Biochemist: The target is an ESX-1 secretion-associated protein from Actinomycetes: MAHTGKEFGTDLYGLKQVANSDLPTVSAAYDSAVDKCASARDGVSGISGVPEQFVAEGGAVADKYQRAHDSVIGLLRKTRENLDETAEALNQAADQYAEDDRAAAARLQQLLDDRGTPKPE

The starting minibinder is: MSKDEENKEKYLESIQEEIEVVERAIEILKKLEKIARKLERFGGRDSEELRKKTRKDMKELKELKEVYKELYEEIKS

A model of the two together, with the target as the first chain:
């Protein structure tokens, strides 16, 4: 059963709000987190030589740091991409929902016209 | 301050900043979970997938946060 006009508008508005505000806001926060993560790594990028403590067992500390950093960056970027794709999919779903409702409204109007009922102005 | 002590301190500062980024990302994922629940009202397919990814990402970030904490203590000691 189709929603009432008010419920339909509220549902569509809510879906568009998630797609065009909530998810982009989270995506932007992740972009900021990626930038801060990269800046943190840059704080050690100009260091000549690795402290002796860091070279124990073949530089294991520096390797662990680099691997954890790369994992965080990758995860944040992948999540942002997924959020952007989700927002696009939600927009497409909202547009399809509105199209189906307009098609249903048009069909109802044609049935009314076939019965001699005047069109709404 | 020796060169090694300066480099150690820079690493500790960088790791602390990365921990803060991970903590921020975890808080963002909590907001995303609320957004996923909001989506349930419009049909649950995209909502379930988003919740699954959110929980997976949160688990991974918590594990990485622990790795950073271990590195911090190892360097500090």
């Amino acid at each position: 059963m189709a929603h009432t006009g008010k419920e339909f508008g509220t549902d569509l508005y809510g879906l568009k709000q998630v797609a065009n505000s909530d998810l982009p806001t989270v995506s932007a926060a992740y972009d900021s987190a990626v930038d801060k993560c990269a800046s943190a790594r840059d704080g050690v990028s100009g260091i000549s030589g690795v402290p002796e403590q860091f070279v124990a067992e073949g530089g294991a500390v520096a390797d662990k740091y680099q691997r954890a950093h790369d994992s965080v960056i990758g995860l944040l970027r992948k999540t942002r991409e997924n959020l952007d794709e989700t927002a696009e999919a939600l927009n497409q779903a909202a547009d399809q929902y509105a199209e189906d409702d307009r098609a249903a409204a048009a069909r109802l109007q044609q049935l009314l016209d076939d019965r001699g009922t005047p069109k709404p102005e | 301050m020796s060169k090694d002590e300066e480099n150690k301190e820079k690493y500790l500062e960088s790791i602390q900043e990365e921990i803060e980024v991970v903590e921020r990302a975890i808080e963002i994922l909590k907001k995303l979970e609320k957004i996923a629940r909001k989506l349930e009202r419009f049909g649950g397919r995209d909502s379930e997938e988003l919740r699954k990814k959110t929980r997976k990402d949160m688990k991974e970030l918590k594990e990485l946060k622990e790795v950073y904490k271990e590195l911090y203590e190892e360097i500090k000691s």

Structural biologist: All structures and binding changes here are computed rather than measured, and reflect how a model judges each variant's interface.

Biochemist: What does K38Q/L61R do to the binder?

Structural biologist: It is predicted to destabilize the complex. In helix 1, K38 forms a salt bridge with target D22 and a hydrogen bond to Q17, whereas neutral glutamine finds no lasting partner. In helix 2, R61 keeps leucine's contact with target L75 and reaches Y30 and T79, but brings a charge into largely nonpolar surroundings. Either substitution could be responsible.

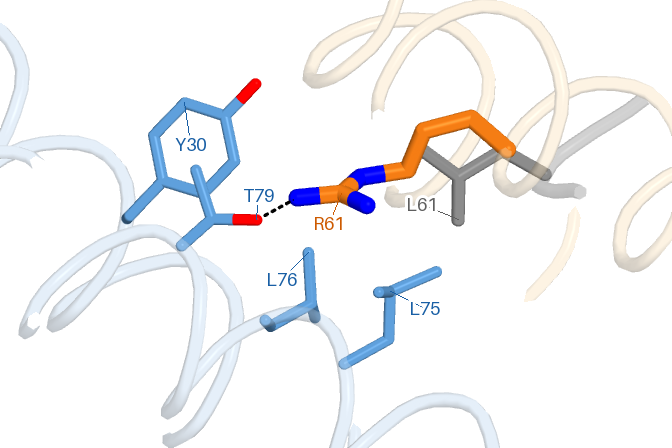
L61R near target Y30, L75 and T79, with the old side chain gray, the new one orange and target residues blue. These views use one predicted model apiece and draw its polar contacts as dashes; only those that persist from model to model count as bonds in the text.

Biochemist: And Y68Q/E74L, in helix 2?

Structural biologist: Predicted stability hardly moves. Y68 lies against target Y65, A68 and V72, while glutamine only grazes V72. L74 settles on target V61 and makes a backbone hydrogen bond to Q53, perhaps offsetting the lost ring.

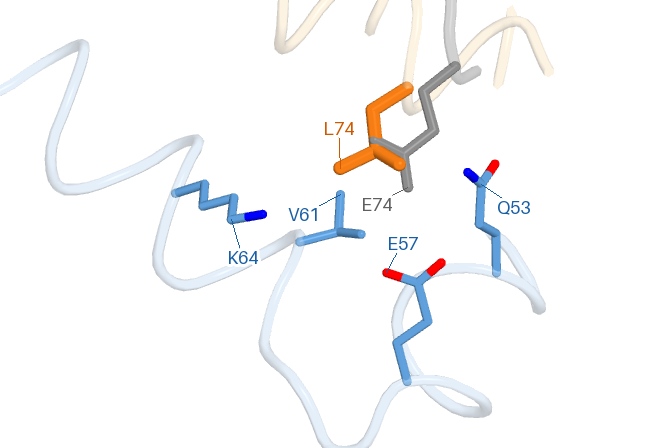
E74L with target Q53, V61 and K64.

Biochemist: How about D4S/K10M/E17F/E60D?

Structural biologist: No real change is predicted. S4 removes a negative charge near target E52, and F17 adds target K36 to its contact with A40. M10 and D60 keep their predecessors' partners, target I47 and L75 respectively.

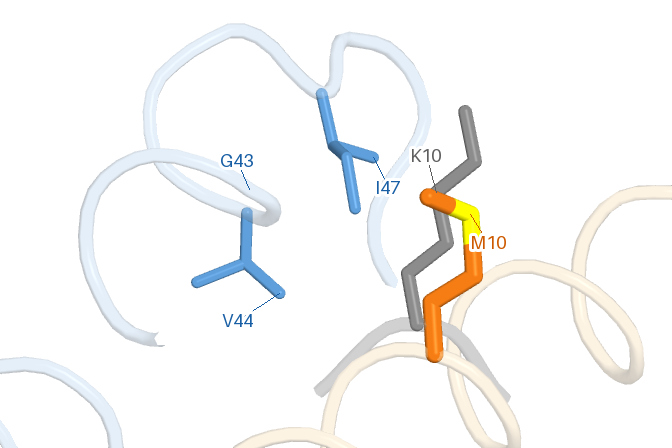
K10M beside target V44 and I47.

Biochemist: What happens with D4Y/S14A?

Structural biologist: The complex is predicted to be about as stable as before. Y4 rests on target loop residues P51 and F54. A14 still touches target Y65 but lacks serine's hydrogen bond to the A40 backbone, so that bond looks dispensable here.

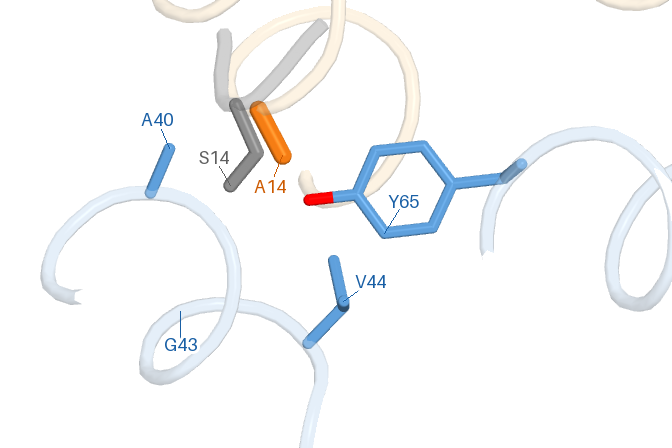
S14A with target A40 and Y65.

Biochemist: And K8N/K76Y?

Structural biologist: This mutant is neutral in the prediction, which fits its peripheral positions. Lysine and asparagine at 8 both just brush target P51, and neither residue at 76 engages the target consistently.

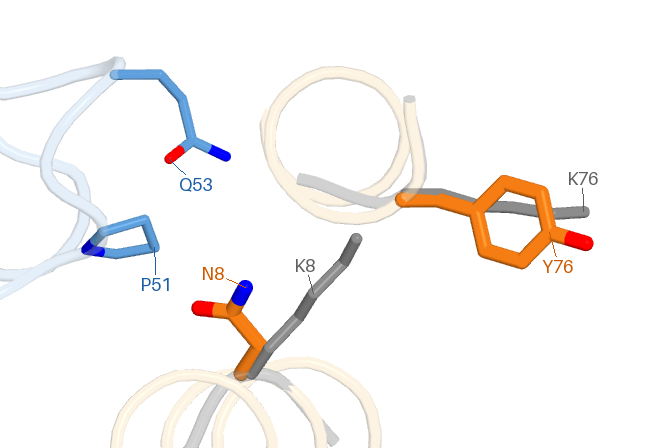
K8N and K76Y, shown with target P51 and Q53.

Biochemist: What about K10F/V21I/K38W/F42Q, all in helix 1?

Structural biologist: Destabilization is predicted. F10 and I21 keep the old contacts, but W38 gives up the salt bridge to target D22. It moves onto target D11, G14 and L15, the patch F42 covered and Q42 largely vacates. Binder E18 also loses its hydrogen bond to target Y65, so there are several possible causes.

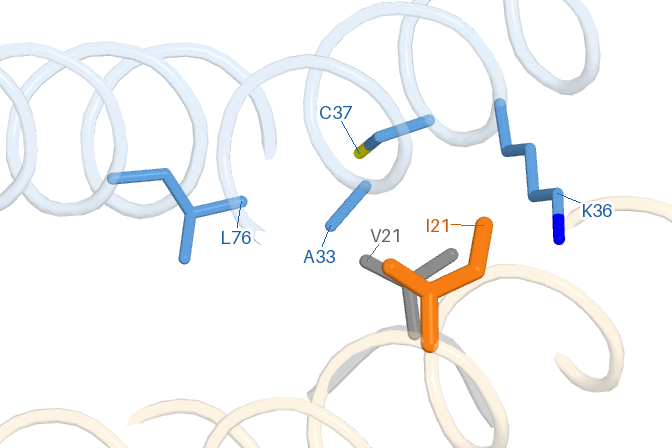
V21I against target A33, K36 and C37.

Biochemist: What comes of F42Y/D46Y/D57N/E60D?

Structural biologist: It is predicted to destabilize the complex severely, and the binder shifts. Y42 leaves phenylalanine's patch for target H3 and F8, while Y46 moves from target L90 to A93, Q96 and Y97. N57 and D60 slide away from target L75. The bulkier tyrosines may not fit the original arrangement, though neither is tested alone.

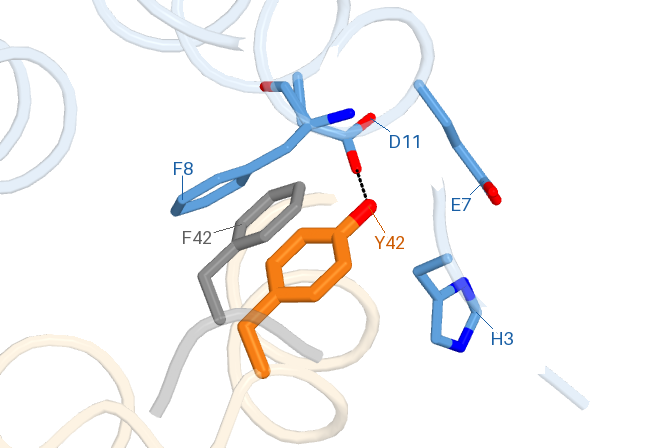
F42Y with target H3, F8 and D11, the old binder laid onto the new pose.

Biochemist: And Y11W/I28L?

Structural biologist: This pair is predicted to stabilize the complex and becomes the current lead. W11 keeps target V44 and Y65, trading I47 and F54 for V50 and A62, nonpolar partners that suit an indole. L28 touches target V26, A29 and Y30 just as isoleucine does, and binder L32 gains V26. The contacts don't reveal which substitution matters more.

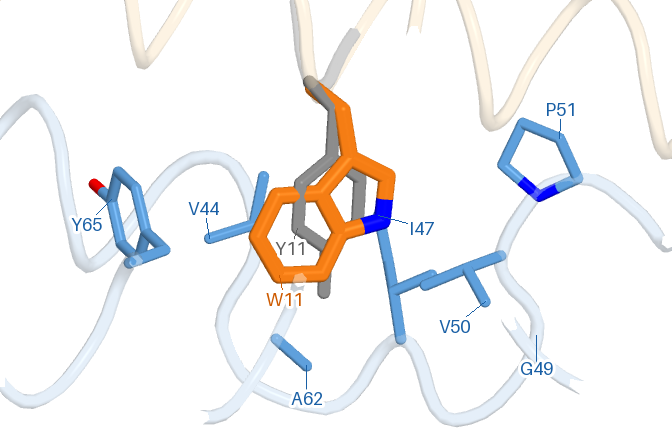
Y11W among target V44, V50, A62 and Y65.

Biochemist: Starting from that lead, what does S14G/I15R/D46M/Y68S do?

Structural biologist: A large loss of stability is predicted. G14 drops the hydrogen bond to target A40, and S68 loses all of tyrosine's contacts. R15 puts a charge against target Y65, while M46 stays on L90. Earlier mutants tolerate losing that bond or that ring, so the cost may lie in combining the losses, in the arginine, or in glycine loosening the helix.

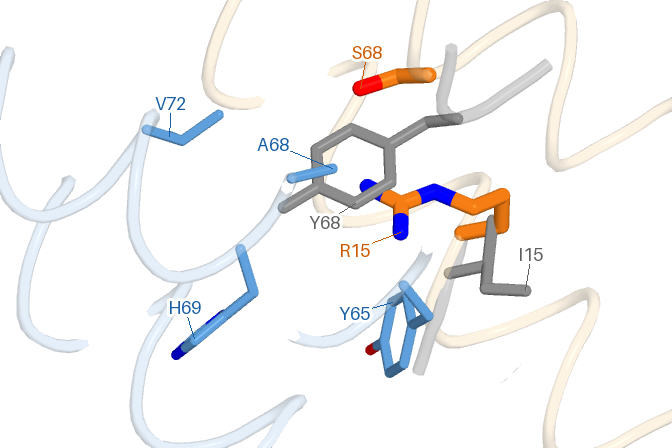
Y68S and I15R with target Y65, A68, H69 and V72.

Biochemist: What about W11Y/D57N?

Structural biologist: It is predicted to match the current lead, which stays. Y11 returns to target I47 and F54, and N57 keeps the hydrogen bond to target T79 while leaving L75. This hints that L28 contributes to the earlier gain, although D57N clouds the comparison.

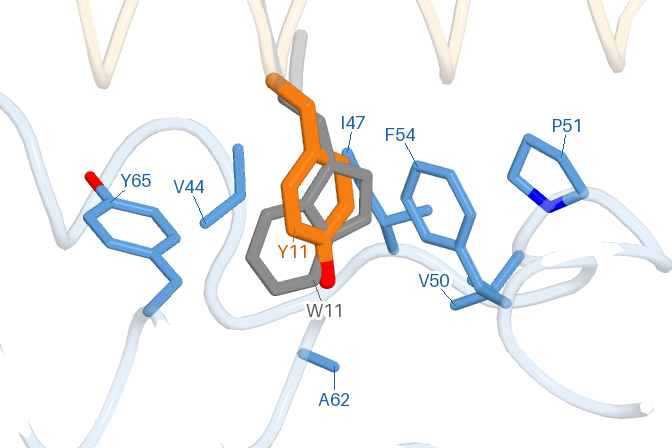
W11Y with target V44, I47, F54 and Y65.

Biochemist: And N7V/W11Y/L29E/L64Y?

Structural biologist: The prediction is a more stable complex, so this becomes the current lead. V7 offers a nonpolar surface to target I47 and P51, and Y11 now donates a hydrogen bond to the I47 backbone. E29 hydrogen-bonds to target Y30, which leucine scarcely reaches. Y64 retains leucine's contacts with target A68, S71 and V72 and adds a hydrogen bond to S71. Adding polar partners while preserving packing plausibly helps, but the credit belongs to the set.

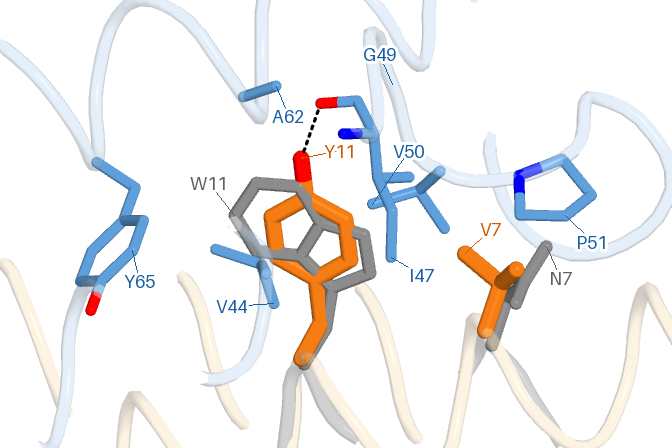
W11Y and N7V near target V44, I47, V50 and P51.

Biochemist: How does L32I/K38R compare with that?

Structural biologist: Stability is predicted to stay level. I32 fits the same target residues as leucine: V26, Y30 and L83. R38 exchanges contact with target V18 for a hydrogen bond to Q17 and preserves the D22 salt bridge, so either positive side chain seems to serve.

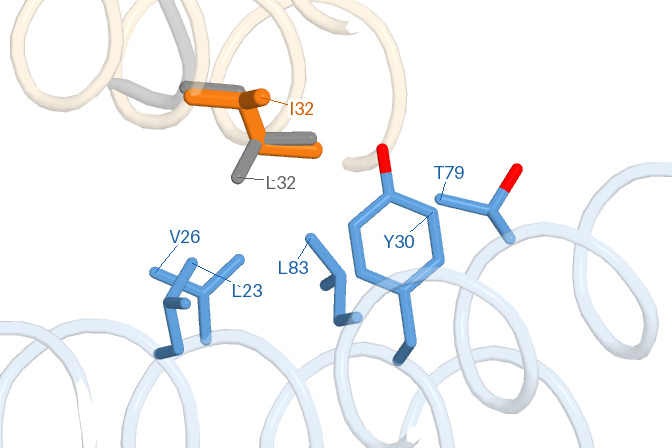
L32I against target V26, Y30 and L83.

Biochemist: And D4L/V7I/R41K/I75L?

Structural biologist: They make little predicted difference. L4 keeps target P51 but loses F54 and the hydrogen bond to Q53, while I7 gains F54. L75 of the binder also turns to F54, leaving target V50 and V61. Position 41 remains marginal. The loop contacts seem mostly to be redistributed.

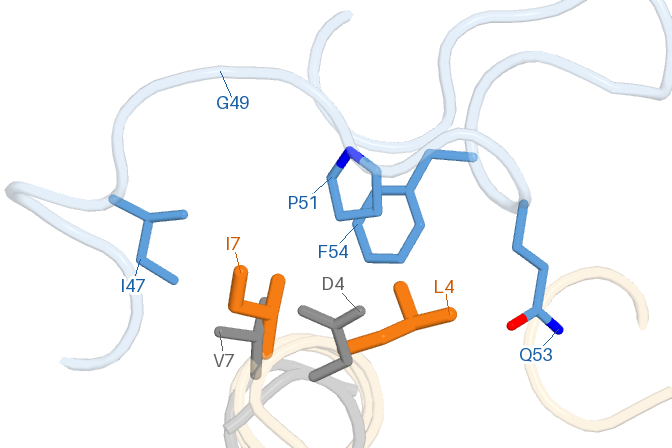
V7I and D4L beside target I47, P51 and F54.

Biochemist: What if D4L is paired with V67I?

Structural biologist: The complex is predicted to be neither stabilized nor destabilized. L4 lies along target P51, Q53 and F54 without aspartate's hydrogen bond. Like valine, I67 only skims target A68.

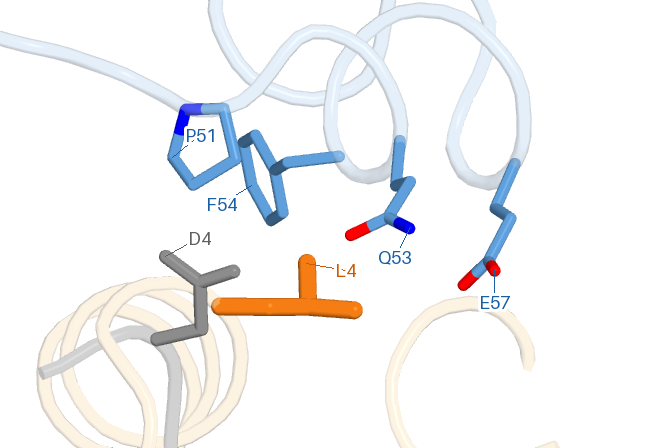
D4L with target P51, Q53 and F54.

Biochemist: What about D4I/V7I/Y11W/S14F?

Structural biologist: Predicted stability is similar to the current lead's. I4, I7 and W11 all touch target F54, and F14 spreads over target G43, V44 and I47. The hydrogen bonds from binder positions 4, 11 and 14 disappear, so the greasier surface may simply compensate for them.

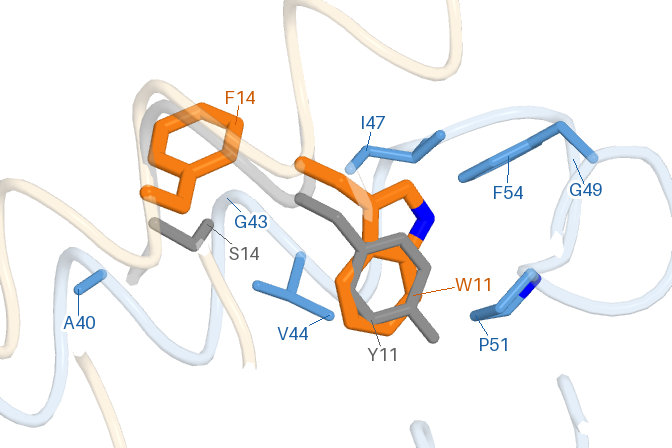
Y11W and S14F with target G43, V44, I47 and F54.

Biochemist: And D4N/R41D?

Structural biologist: No appreciable effect is predicted. N4 preserves aspartate's hydrogen bond to target Q53, which needs no charge. Neither arginine nor aspartate at 41 has a steady partner, which probably explains why reversing the charge is tolerated.

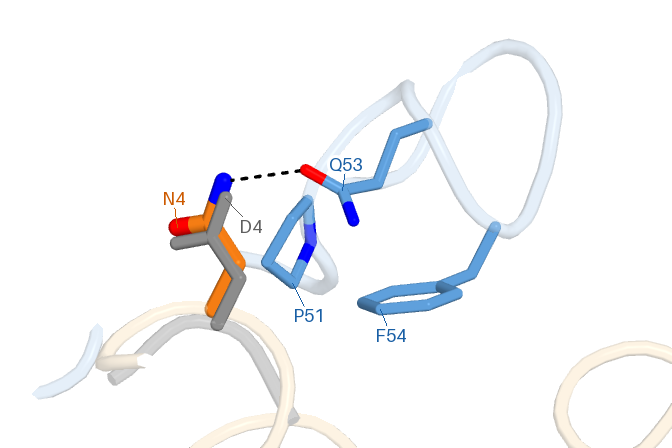
D4N beside target P51, Q53 and F54.

Biochemist: What does E18M/V21F do?

Structural biologist: It is predicted to destabilize the complex strongly. E18 hydrogen-bonds to target Y65 and H69. Methionine touches both, plus C37 and V72, but cannot replace those bonds. F21 gains no partners beyond valine's, target K36 and C37, and may crowd the site. Lost polar pairing, excess bulk or both could explain the result.

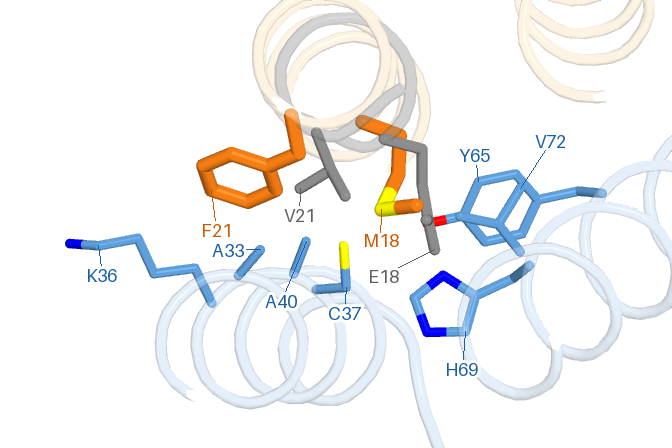
E18M and V21F with target K36, C37, Y65 and H69.

Biochemist: And E29S/L39Q/L71Y/E74L?

Structural biologist: Predicted stability is essentially unchanged. S29 maintains the hydrogen bond to target Y30, and Q39 keeps target L90 but loses V18. Y71 adds target V61 to its contacts with K64 and Y65, while L74 moves from target V55 to V61.

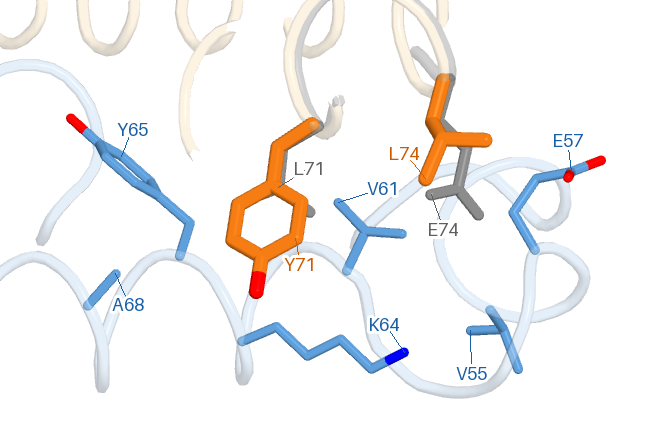
L71Y and E74L near target V55, V61, K64 and Y65.

Biochemist: Which design comes out best overall?

Structural biologist: The current lead, carrying N7V/I28L/L29E/L64Y, with position 11 back at tyrosine. It is predicted to form a more stable complex than the starting design, with a confidently modelled interface. Its sequence is: MSKDEEVKEKYLESIQEEIEVVERAIELEKKLEKIARKLERFGGRDSEELRKKTRKDMKELKEYKEVYKELYEEIKS

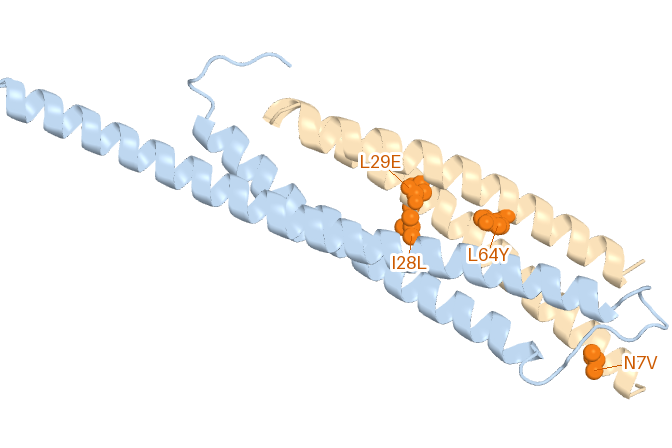
The final complex, with the target pale blue, the binder pale orange and side chains that differ from the start as orange spheres.

Biochemist: So what does this target want from a binder?

Structural biologist: The predictions favor a long nonpolar face across both binder helices, with well-placed polar partners, though no substitution is tested alone. In helix 1, that means valine or isoleucine at 7 against target I47, tyrosine or tryptophan at 11 against V44 and Y65, and aliphatic residues at 28 and 32 around Y30. In helix 2, the best design sets L61 on target L75, and Y64 and Y68 over target A68 and V72.

The favored polar pairings are glutamate at 18 with target Y65 and H69, lysine or arginine at 38 with D22, glutamate or serine at 29 with Y30, and the Y64 hydroxyl with S71. Binder positions 4, 41 and 74 accept varied side chains.

The predictions argue against removing the charge at 18 or 38, replacing F42, or adding bulk at 21 or 46. Arginine at 15 or 61 and glycine at 14 are also suspect, since each appears only in a mutant predicted to destabilize the complex.